# Designing Against an Acidic Patch on a Response Regulator

How does a small protein hold on to a surface crowded with negative charge? The target is a response regulator from Emticicia, possibly one domain of it. Response regulators are bacterial signalling proteins, typically switched by phosphorylation of an aspartate.

Its site is a chemical puzzle. Asp14, Glu15, Asp16 and Asp17 form an acidic cluster, and Glu23 and Glu27 add more negative charge. Among them sits the greasy ring of Phe20. Nearby, Lys110, Pro111, Asp112, Ser113 and Tyr114 offer a mixture of charge, exposed backbone and an aromatic ring. A binder has to satisfy the acids without neglecting the rings.

Every structure and every ranking here comes from a prediction model's view of the interface; nothing was measured in a laboratory.

Target sequence: MTKLNYHIILADDDEDDRTFFKEALLETESSVTVNTASDGIELMNLLSHTLPDAIFLDLNMPFKNGQECLSEIKNNRRYKNIPVVIYSTSSNVDQINSTFKAGANLYISKPDSYLKLKIILKKVFTLKCEEYKPQPDKEKFVLKY

Starting binder sequence: SFLQLMRDRAAAANGGRPVDVLPDPVLREGVYQASRRYKAALDRGDHELAERIARDALRELFN

Here is the predicted structure of the unmutated complex.
């Protein structure tokens, strides 16, 4: 059951973070493609046209923030089974807990180096989204790297 | 955006022609670190440090 091409959406309002994510992905996972959204409204529009294999979701976005998007996705029959990976600058316990409760599948703090970003992407896509489809135990929700 | 600042300045230094500011993995690491330090300096109001970070990153790009 190995998927040859893996399609994700990255929703993040920071142009630099979108660019670095795409560059790191190209260097680590040639079988993964990414579409980007710069805010929550654009994310929901992309979902209405294409169902990705996973969503990487920044929490701090204008117009419709990441928590609002997460709730909408997990309450929609079409989208609720798509794994949602939180990709945030924050390690705030309240945000970790609220996103876990809302049904997010993995929590990643944005790394402090480009090398770590590549390591994270390698680790996430080696495990494949199927291993994240059931929400993990709370203890394993935040990705250690 | 730090990357857009770098693109604009690199093009100005290259006769107005676009320059790839992320040409290889080594420079990507350096530019990533510079972007984070630049944003942190701006968040603290340290515009002199932010400008030095941008200048150093641009110099490294053309080495």
């Amino acid at each position: 059951m190995t998927k040859l091409n893996y399609h994700i959406i990255l929703a993040d309002d920071d142009e630099d973070d979108r660019t670095f994510f795409k560059e790191a992905l190209l260097e680590t996972e040639s079988s993964v493609t990414v579409n980007t959204a710069s805010d929550g409204i654009e994310l929901m529009n992309l979902l209405s046209h294409t169902l990705p294999d996973a969503i990487f979701l920044d929490l701090n976005m204008p117009f419709k923030n990441g928590q609002e998007c997460l709730s909408e996705i997990k309450n929609n029959r079409r989208y609720k089974n798509i794994p949602v990976v939180i990709y945030s600058t924050s390690s705030n316990v309240d945000q970790i807990n609220s996103t876990f409760k809302a049904g997010a599948n993995l929590y990643i703090s944005k790394p402090d180096s480009y090398l770590k970003l590549k390591i994270i992407l390698k680790k996430v896509f080696t495990l494949k989204c199927e291993e994240y489809k059931p929400q993990p135990d709370k203890e394993k929700f935040v990705l250690k790297y | 955006s730090f990357l857009q600042l770098m693109r604009d300045r690199a093009a100005a230094a290259n006769g107005g022609r676009p320059v790839d500011v992320l040409p290889d993995p080594v420079l990507r690491e350096g530019v990533y670190q510079a972007s984070r330090r630049y944003k942190a300096a701006l968040d603290r109001g340290d515009h002199e440090l932010a400008e030095r970070i941008a200048r150093d990153a641009l110099r490294e790009l053309f080495n």

The binder is a minibinder of three helices. In its predicted pose, Ser1, Phe2 and Leu3 meet the acidic cluster, while helix 2 lies across Phe20 and Tyr114. This design is the first reference. Each mutant is compared with the current reference and replaces it only if it ranks higher.

## Tyrosine in place of Phe2, proline in place of Arg28, methionine in place of Lys39

Phe2 is in helix 1; Arg28 and Lys39 are in helix 2. What happens when all three change together? The mutant ranks far lower, so the reference stands. In the reference, Phe2 makes a backbone hydrogen bond to target Asp16, Arg28 bridges Glu23 and Glu27 while resting against Tyr114, and Lys39 bridges Asp14 and Asp16. The mutant's predicted pose is too uncertain to compare contacts. Losing two positive charges opposite acids probably hurts, but the swaps cannot be separated.

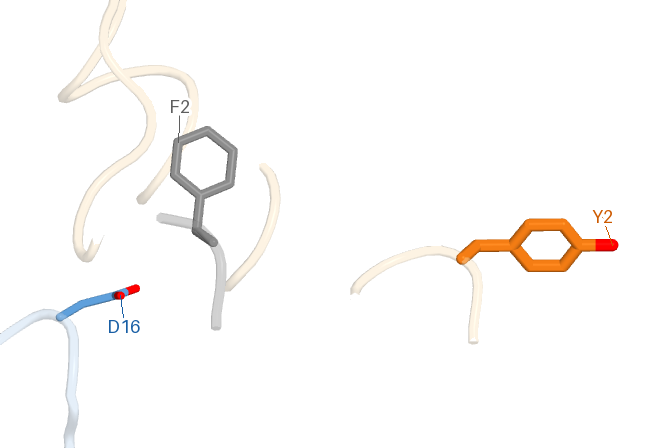
Tyrosine in place of Phe2 near target Asp16, with the old side chain gray, the new one orange and target residues blue. Dashes in these pictures mark polar contacts in a single prediction; the text follows the consensus of the predictions, so the two can differ.

## Leucine in place of Val31

Val31, in helix 2, only grazes target Phe20. Does a slightly larger greasy side chain help? It does in the prediction: the mutant ranks higher and becomes the reference. Yet Leu31 also just grazes Phe20, and binder Ser35 loses its packing on that ring. The listed contacts don't account for the gain.

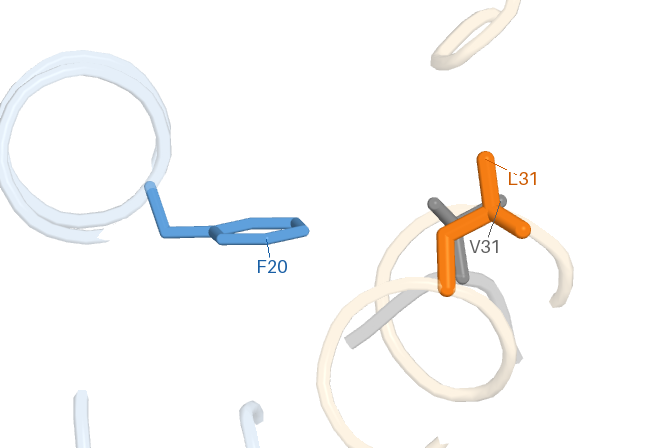
Leucine in place of Val31, beside target Phe20.

## Arginine in place of Phe2

The N-terminus faces acids, so would a positive charge at position 2 suit it? This mutant ranks far lower, and the reference is kept. Phe2's backbone hydrogen bond to Asp16 disappears, and Arg2 finds no lasting partner on the target. Ser1 loses its packing on Glu15 and its hydrogen bond to Asp16, while Leu3 loses its backbone hydrogen bond to Asp16. New salt bridges from Arg7 to Asp16 and from Arg36 to Asp17 don't compensate, and Arg36 now sits near the like charge of Lys110. A plausible reading is that added charge is no substitute for the lost N-terminal contacts.

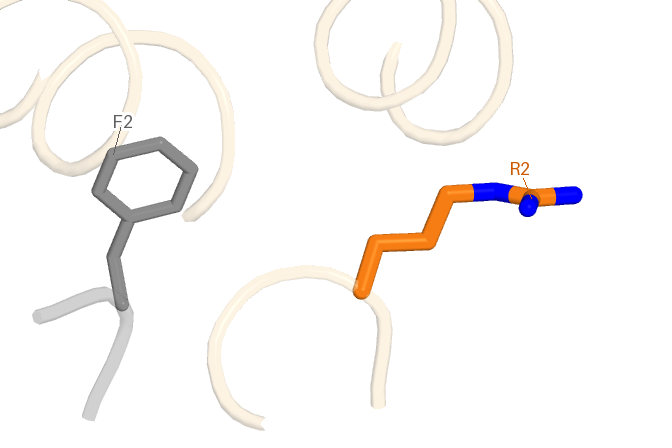
Arginine in place of Phe2, with no target residue close enough to be drawn.

## Methionine in place of Gln4, lysine in place of Arg28, phenylalanine in place of Gln33

Gln4 lies in helix 1, the other two in helix 2. Can one mutant gain grease at two positions while keeping its charge at the third? It ranks lower, leaving the reference in place. Met4 grazes Glu15 just as Gln4 does. Lys28 keeps the salt bridges to Glu23 and Glu27 and the packing on Tyr114. Phe33 touches Asp112 lightly but no longer reaches Ser113. Elsewhere, Glu29 loses packing on Ser113, Ser35 its hydrogen bond to Asp16, and Lys39 its salt bridge with Asp17. Those lost polar contacts may explain the drop, though no single swap can be blamed.

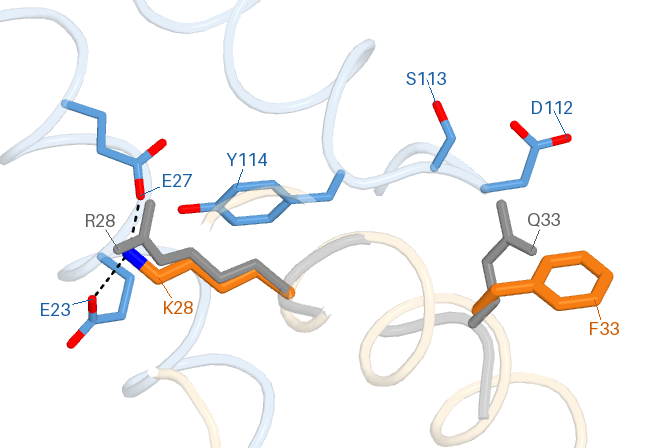
Lysine in place of Arg28 and phenylalanine in place of Gln33, near target Glu23, Glu27, Asp112, Ser113 and Tyr114.

## Arginine in place of Ser1

Ser1 packs on Glu15 and hydrogen-bonds to Asp16. Might a long, positive side chain do better between two acids? The prediction ranks it lower, and the reference remains. Arg1 keeps only a backbone hydrogen bond to Asp16, and its side chain forms no listed salt bridge. Lys39 also loses its bridge to Asp17. The new charge seems to go unused, while the small polar serine's contact with Glu15 is lost.

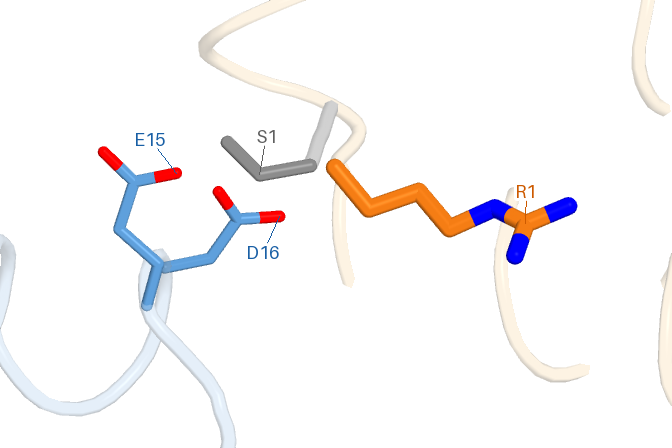
Arginine in place of Ser1, near target Glu15 and Asp16.

## Asparagine in place of Arg7

Arg7, in helix 1, just brushes target Thr19 in the reference. Is its charge dispensable? Apparently not entirely, since the mutant ranks lower and is set aside. Asn7 has no steady contact, and although Leu31 gains packing on Phe20, that doesn't rescue the ranking. Losing a positive charge that faces an acidic surface is a likely cause.

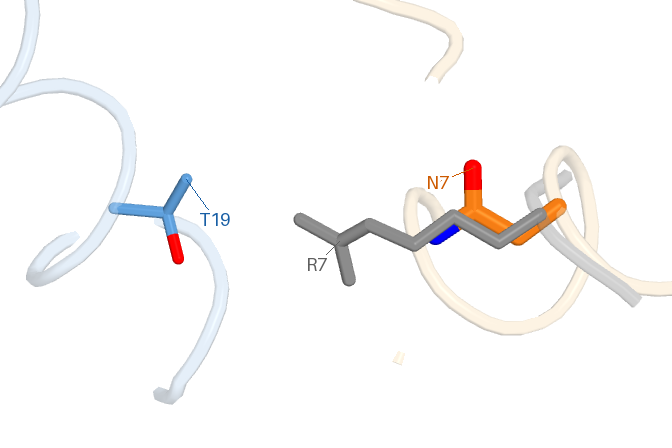
Asparagine in place of Arg7, near target Thr19.

## Arginine in place of Gln33

Gln33 lightly touches Asp112 and Ser113. Would a positive charge turn that touch into something stronger? The mutant ranks level with the reference, which is retained. Arg33 makes the same light contacts and no salt bridge with Asp112, while Lys39 loses its bridge to Asp17. An added charge probably counts for little unless it engages an acid.

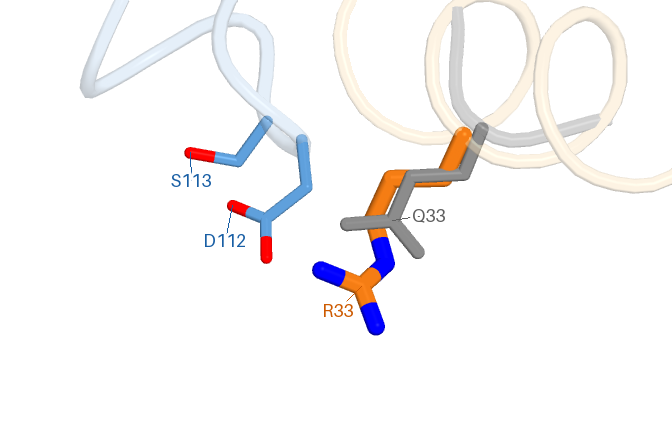
Arginine in place of Gln33, near target Asp112 and Ser113.

## Lysine in place of Gly30

Gly30 is in helix 2 but has no steady contact with the target. Can changing it matter at all? This mutant ranks higher and becomes the new reference, which now carries Leu31 and Lys30. Lys30 touches nothing on the target either, so contacts don't explain the gain. Glycine is a flexible residue within a helix, so a steadier helix is one possibility.

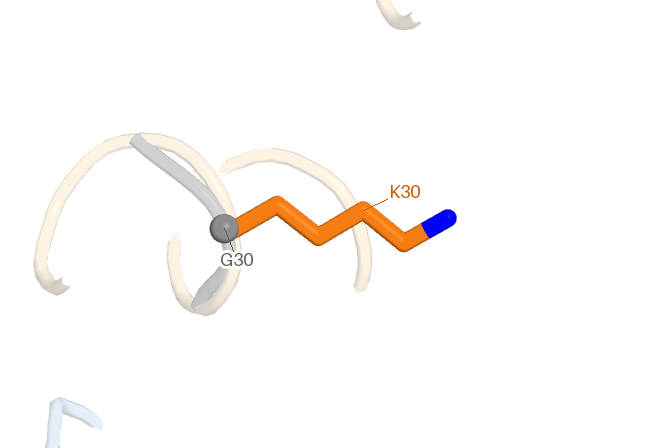
Lysine in place of Gly30, with no target residue close enough to be drawn.

## Phenylalanine in place of Ser35

Ser35 offers helix 2 a hydrogen bond to Asp16. What if an aromatic ring takes its place, close to Phe20? The two designs rank about equal, so the reference is unchanged. Phe35 packs on Asp14, Asp16, Asp17 and Phe20, and Arg36 gains a salt bridge with Asp17 and packing on Lys110, despite their like charges. In exchange, Arg36 loses its hydrogen bond to the backbone of Pro111, and Ser1 loses both contacts with Glu15. The new aromatic packing and the lost polar contacts seem to offset each other.

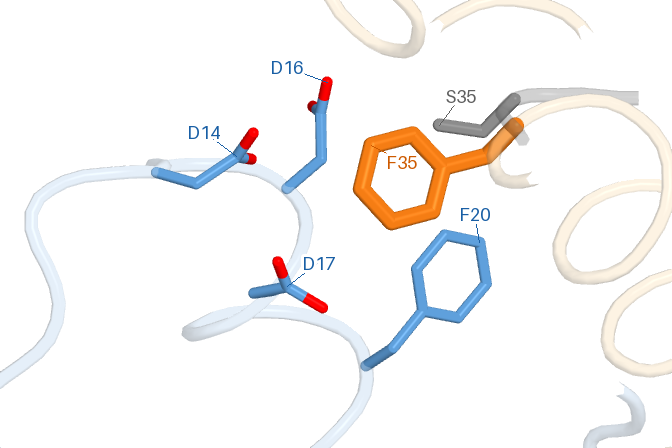
Phenylalanine in place of Ser35, near target Asp14, Asp16, Asp17 and Phe20.

## Tyrosine in place of Phe2, glutamate in place of Leu3, isoleucine in place of Arg28

Here helix 1 gains a hydroxyl and a negative charge, while helix 2 loses a positive one. How does an acidic site respond? The mutant ranks far lower; the reference holds. Tyr2 keeps the backbone hydrogen bond to Asp16 and adds packing there. Leu3, however, gives up its own backbone hydrogen bond to Asp16 and its packing on Asp16, Thr19 and Phe20. Glu3 instead hydrogen-bonds to Thr19 and sits against the like-charged Glu15. Ile28 packs on Phe20 and Tyr114 but cannot bridge Glu23 or Glu27. Ser1, Leu22 and Ser35 lose contacts too. The shift toward negative charge is a likely factor, though the swaps' shares remain unknown.

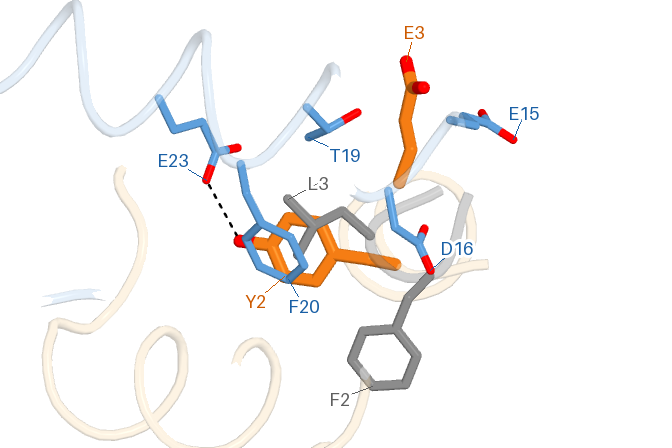
Glutamate in place of Leu3 and tyrosine in place of Phe2, near target Glu15, Asp16, Thr19, Phe20 and Glu23.

## Alanine in place of Pro25, lysine in place of Arg28, glutamate in place of Tyr32

All three positions are in helix 2, with Tyr32 the most engaged. Can the helix tolerate this set? It ranks far lower, and the reference carries on. Tyr32 packs on Phe20, Pro111, Asp112, Ser113 and Tyr114, and its side chain hydrogen-bonds to the backbone of Pro111. Glu32 keeps only the packing on Phe20, Ser113 and Tyr114. Lys28 retains both salt bridges, and Ala25 loses a light touch on Glu27. Arg36 gains a bridge to Asp17, while Leu22 loses its packing on Phe20. Trading an aromatic ring for a negative charge looks costly, but the joint test can't prove it.

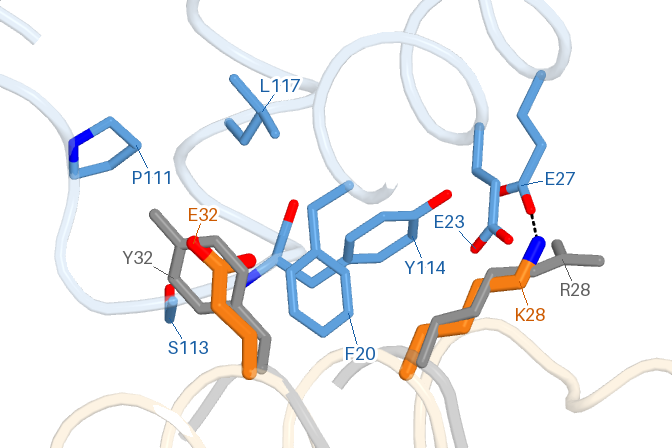
Glutamate in place of Tyr32 and lysine in place of Arg28, near target Phe20, Glu23, Glu27, Pro111, Ser113, Tyr114 and Leu117.

## Tyrosine in place of Lys39

Lys39, in helix 2, bridges Asp14 and Asp16 and packs on Asp16. Could a polar aromatic residue take over? It ranks lower, so the reference is kept. Tyr39 manages a hydrogen bond to Asp16, but being neutral it cannot replace the salt bridges, which probably explains the loss.

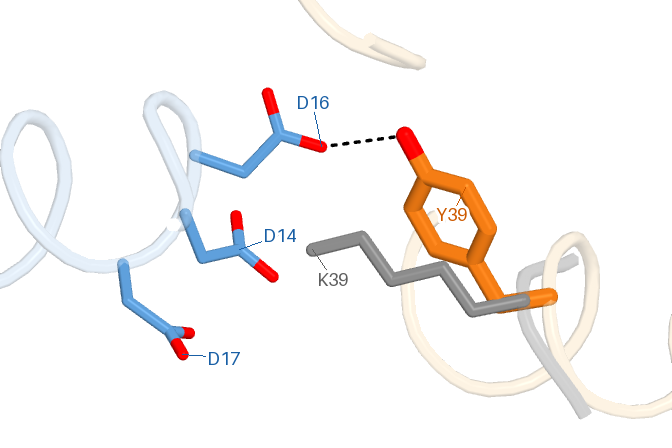
Tyrosine in place of Lys39, near target Asp14, Asp16 and Asp17.

## Lysine in place of Ala13

Ala13 is in helix 1, away from the target. Does extra positive charge help from there? The ranking barely moves, and the reference stays. Neither residue has a steady target contact, which fits the flat result.

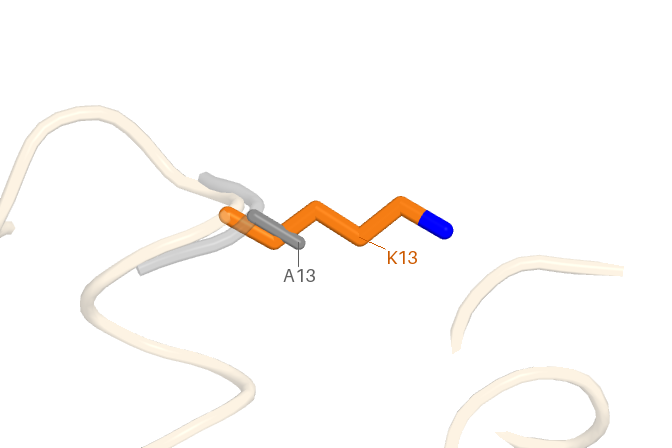
Lysine in place of Ala13, with no target residue close enough to be drawn.

## Alanine in place of Glu48

Glu48 is in helix 3, also without a target contact. Does removing a negative charge there matter? Hardly: the mutant matches the reference, which is not replaced. Ala48 touches nothing on the target either.

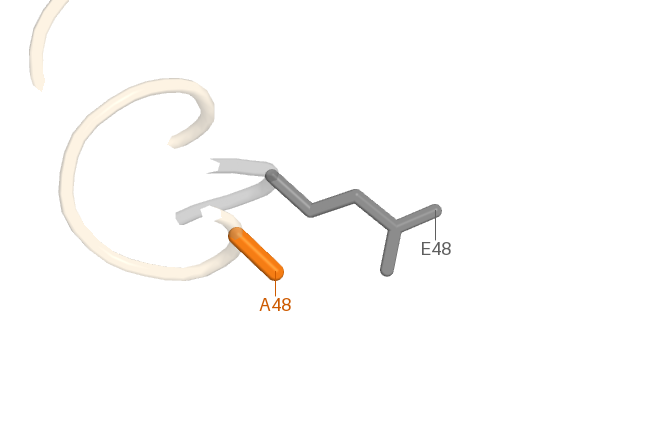
Alanine in place of Glu48, with no target residue close enough to be drawn.

## Methionine in place of Leu58

What of a swap between two greasy residues in helix 3? Again the result is a tie, and the reference persists. Position 58 has no steady target contact before or after.

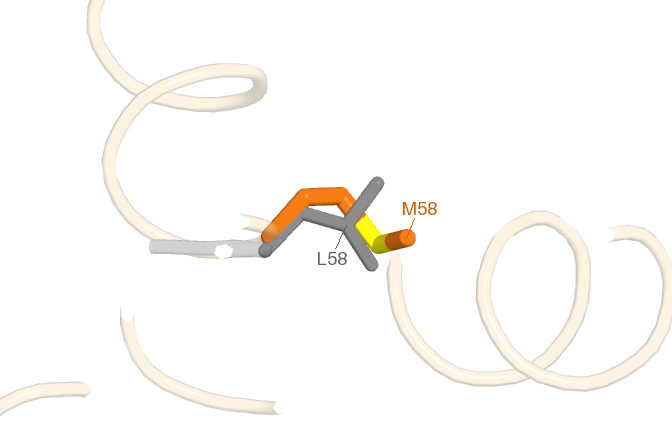
Methionine in place of Leu58, with no target residue close enough to be drawn.

## Isoleucine in place of Tyr32

This swap tests position 32 alone. Is grease enough, or does the tyrosine matter? The mutant ranks lower, and the reference survives. Ile32 still packs on Phe20, Ser113 and Tyr114, but it loses Pro111, Asp112 and the hydrogen bond to Pro111's backbone. Arg36 gains a bridge to Asp17 but no longer packs on Asp112, and Arg28 loses packing on Glu27. Isoleucine has neither the ring nor the hydroxyl, a likely reason for the drop.

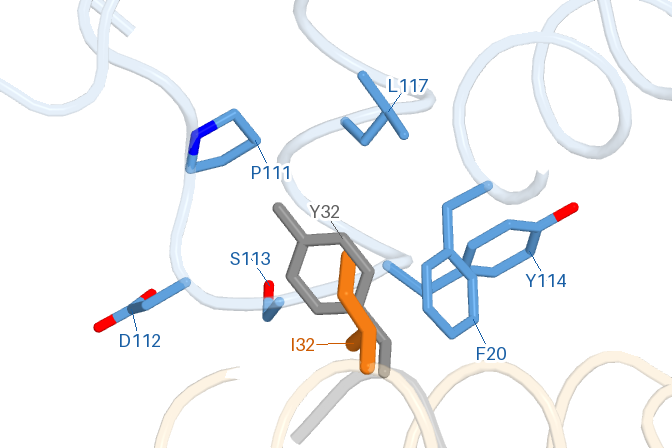
Isoleucine in place of Tyr32, near target Phe20, Pro111, Asp112, Ser113, Tyr114 and Leu117.

## Alanine in place of Pro23, phenylalanine in place of Ser35, alanine in place of Glu48

Pro23 is in the loop before helix 2 and, like Glu48, has no steady target contact. What does the trio do together? It ranks higher and becomes the reference. Phe35 again packs on Asp14, Asp16, Asp17 and Phe20; Arg36 bridges Asp17, and Gln33 packs on Ser113. The costs are Ser1's contacts with Glu15, Arg28's packing on Glu27, and Arg28's closeness to like-charged Lys118. Phe35 and Ala48 each rank level alone, so the gain may come from Ala23 or from the combination; contacts don't settle which.

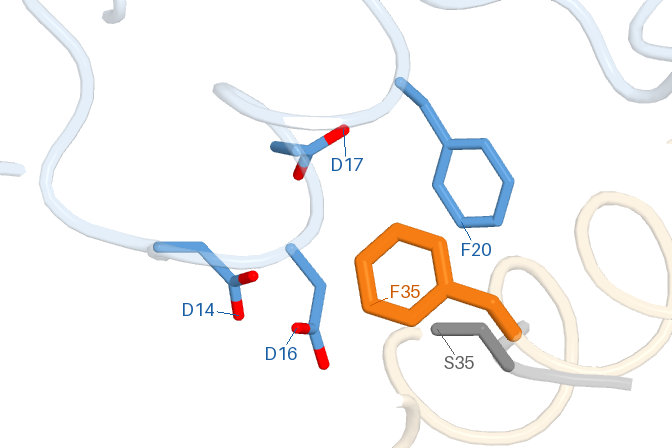
Phenylalanine in place of Ser35, near target Asp14, Asp16, Asp17 and Phe20.

## The best design, and what this target wants

The last mutant is the overall best, carrying Ala23, Lys30, Leu31, Phe35 and Ala48. It is predicted to rank far higher than the starting design.

Final binder sequence: SFLQLMRDRAAAANGGRPVDVLADPVLREKLYQAFRRYKAALDRGDHALAERIARDALRELFN

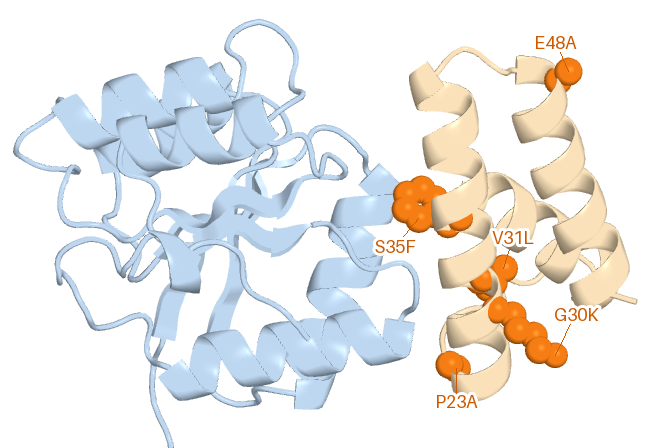
The whole final complex, target pale blue and binder pale orange, with side chains that differ from the start as orange spheres.

The predictions favor a binder that answers the acids and the rings together. At position 32, they favor tyrosine, which covers Phe20 and Tyr114 and hydrogen-bonds to Pro111's backbone; isoleucine ranks lower, and glutamate appears only in a far weaker set. At position 39, lysine outranks tyrosine opposite Asp14 and Asp16, although in the final pose it merely packs on Asp14. Position 28 calls for a positive side chain facing Glu23 and Glu27: sets that remove it do very poorly, while lysine keeps the bridges but has never been tested alone.

At the N-terminus, Ser1 and Phe2 are best left alone, since arginine ranks lower at either position. Leu3 suits Phe20 and Thr19, and a negative charge there looks unwise, though that evidence comes from a joint swap. Arg7 is worth keeping. Position 35 accepts serine or phenylalanine, with the ring part of the best combination.

The thing to avoid is adding charge for its own sake: arginine at 1, 2 or 33 brings no gain. Away from the interface, most swaps change little, but Lys30 shows that a position without target contacts can still matter, for reasons the contacts leave open.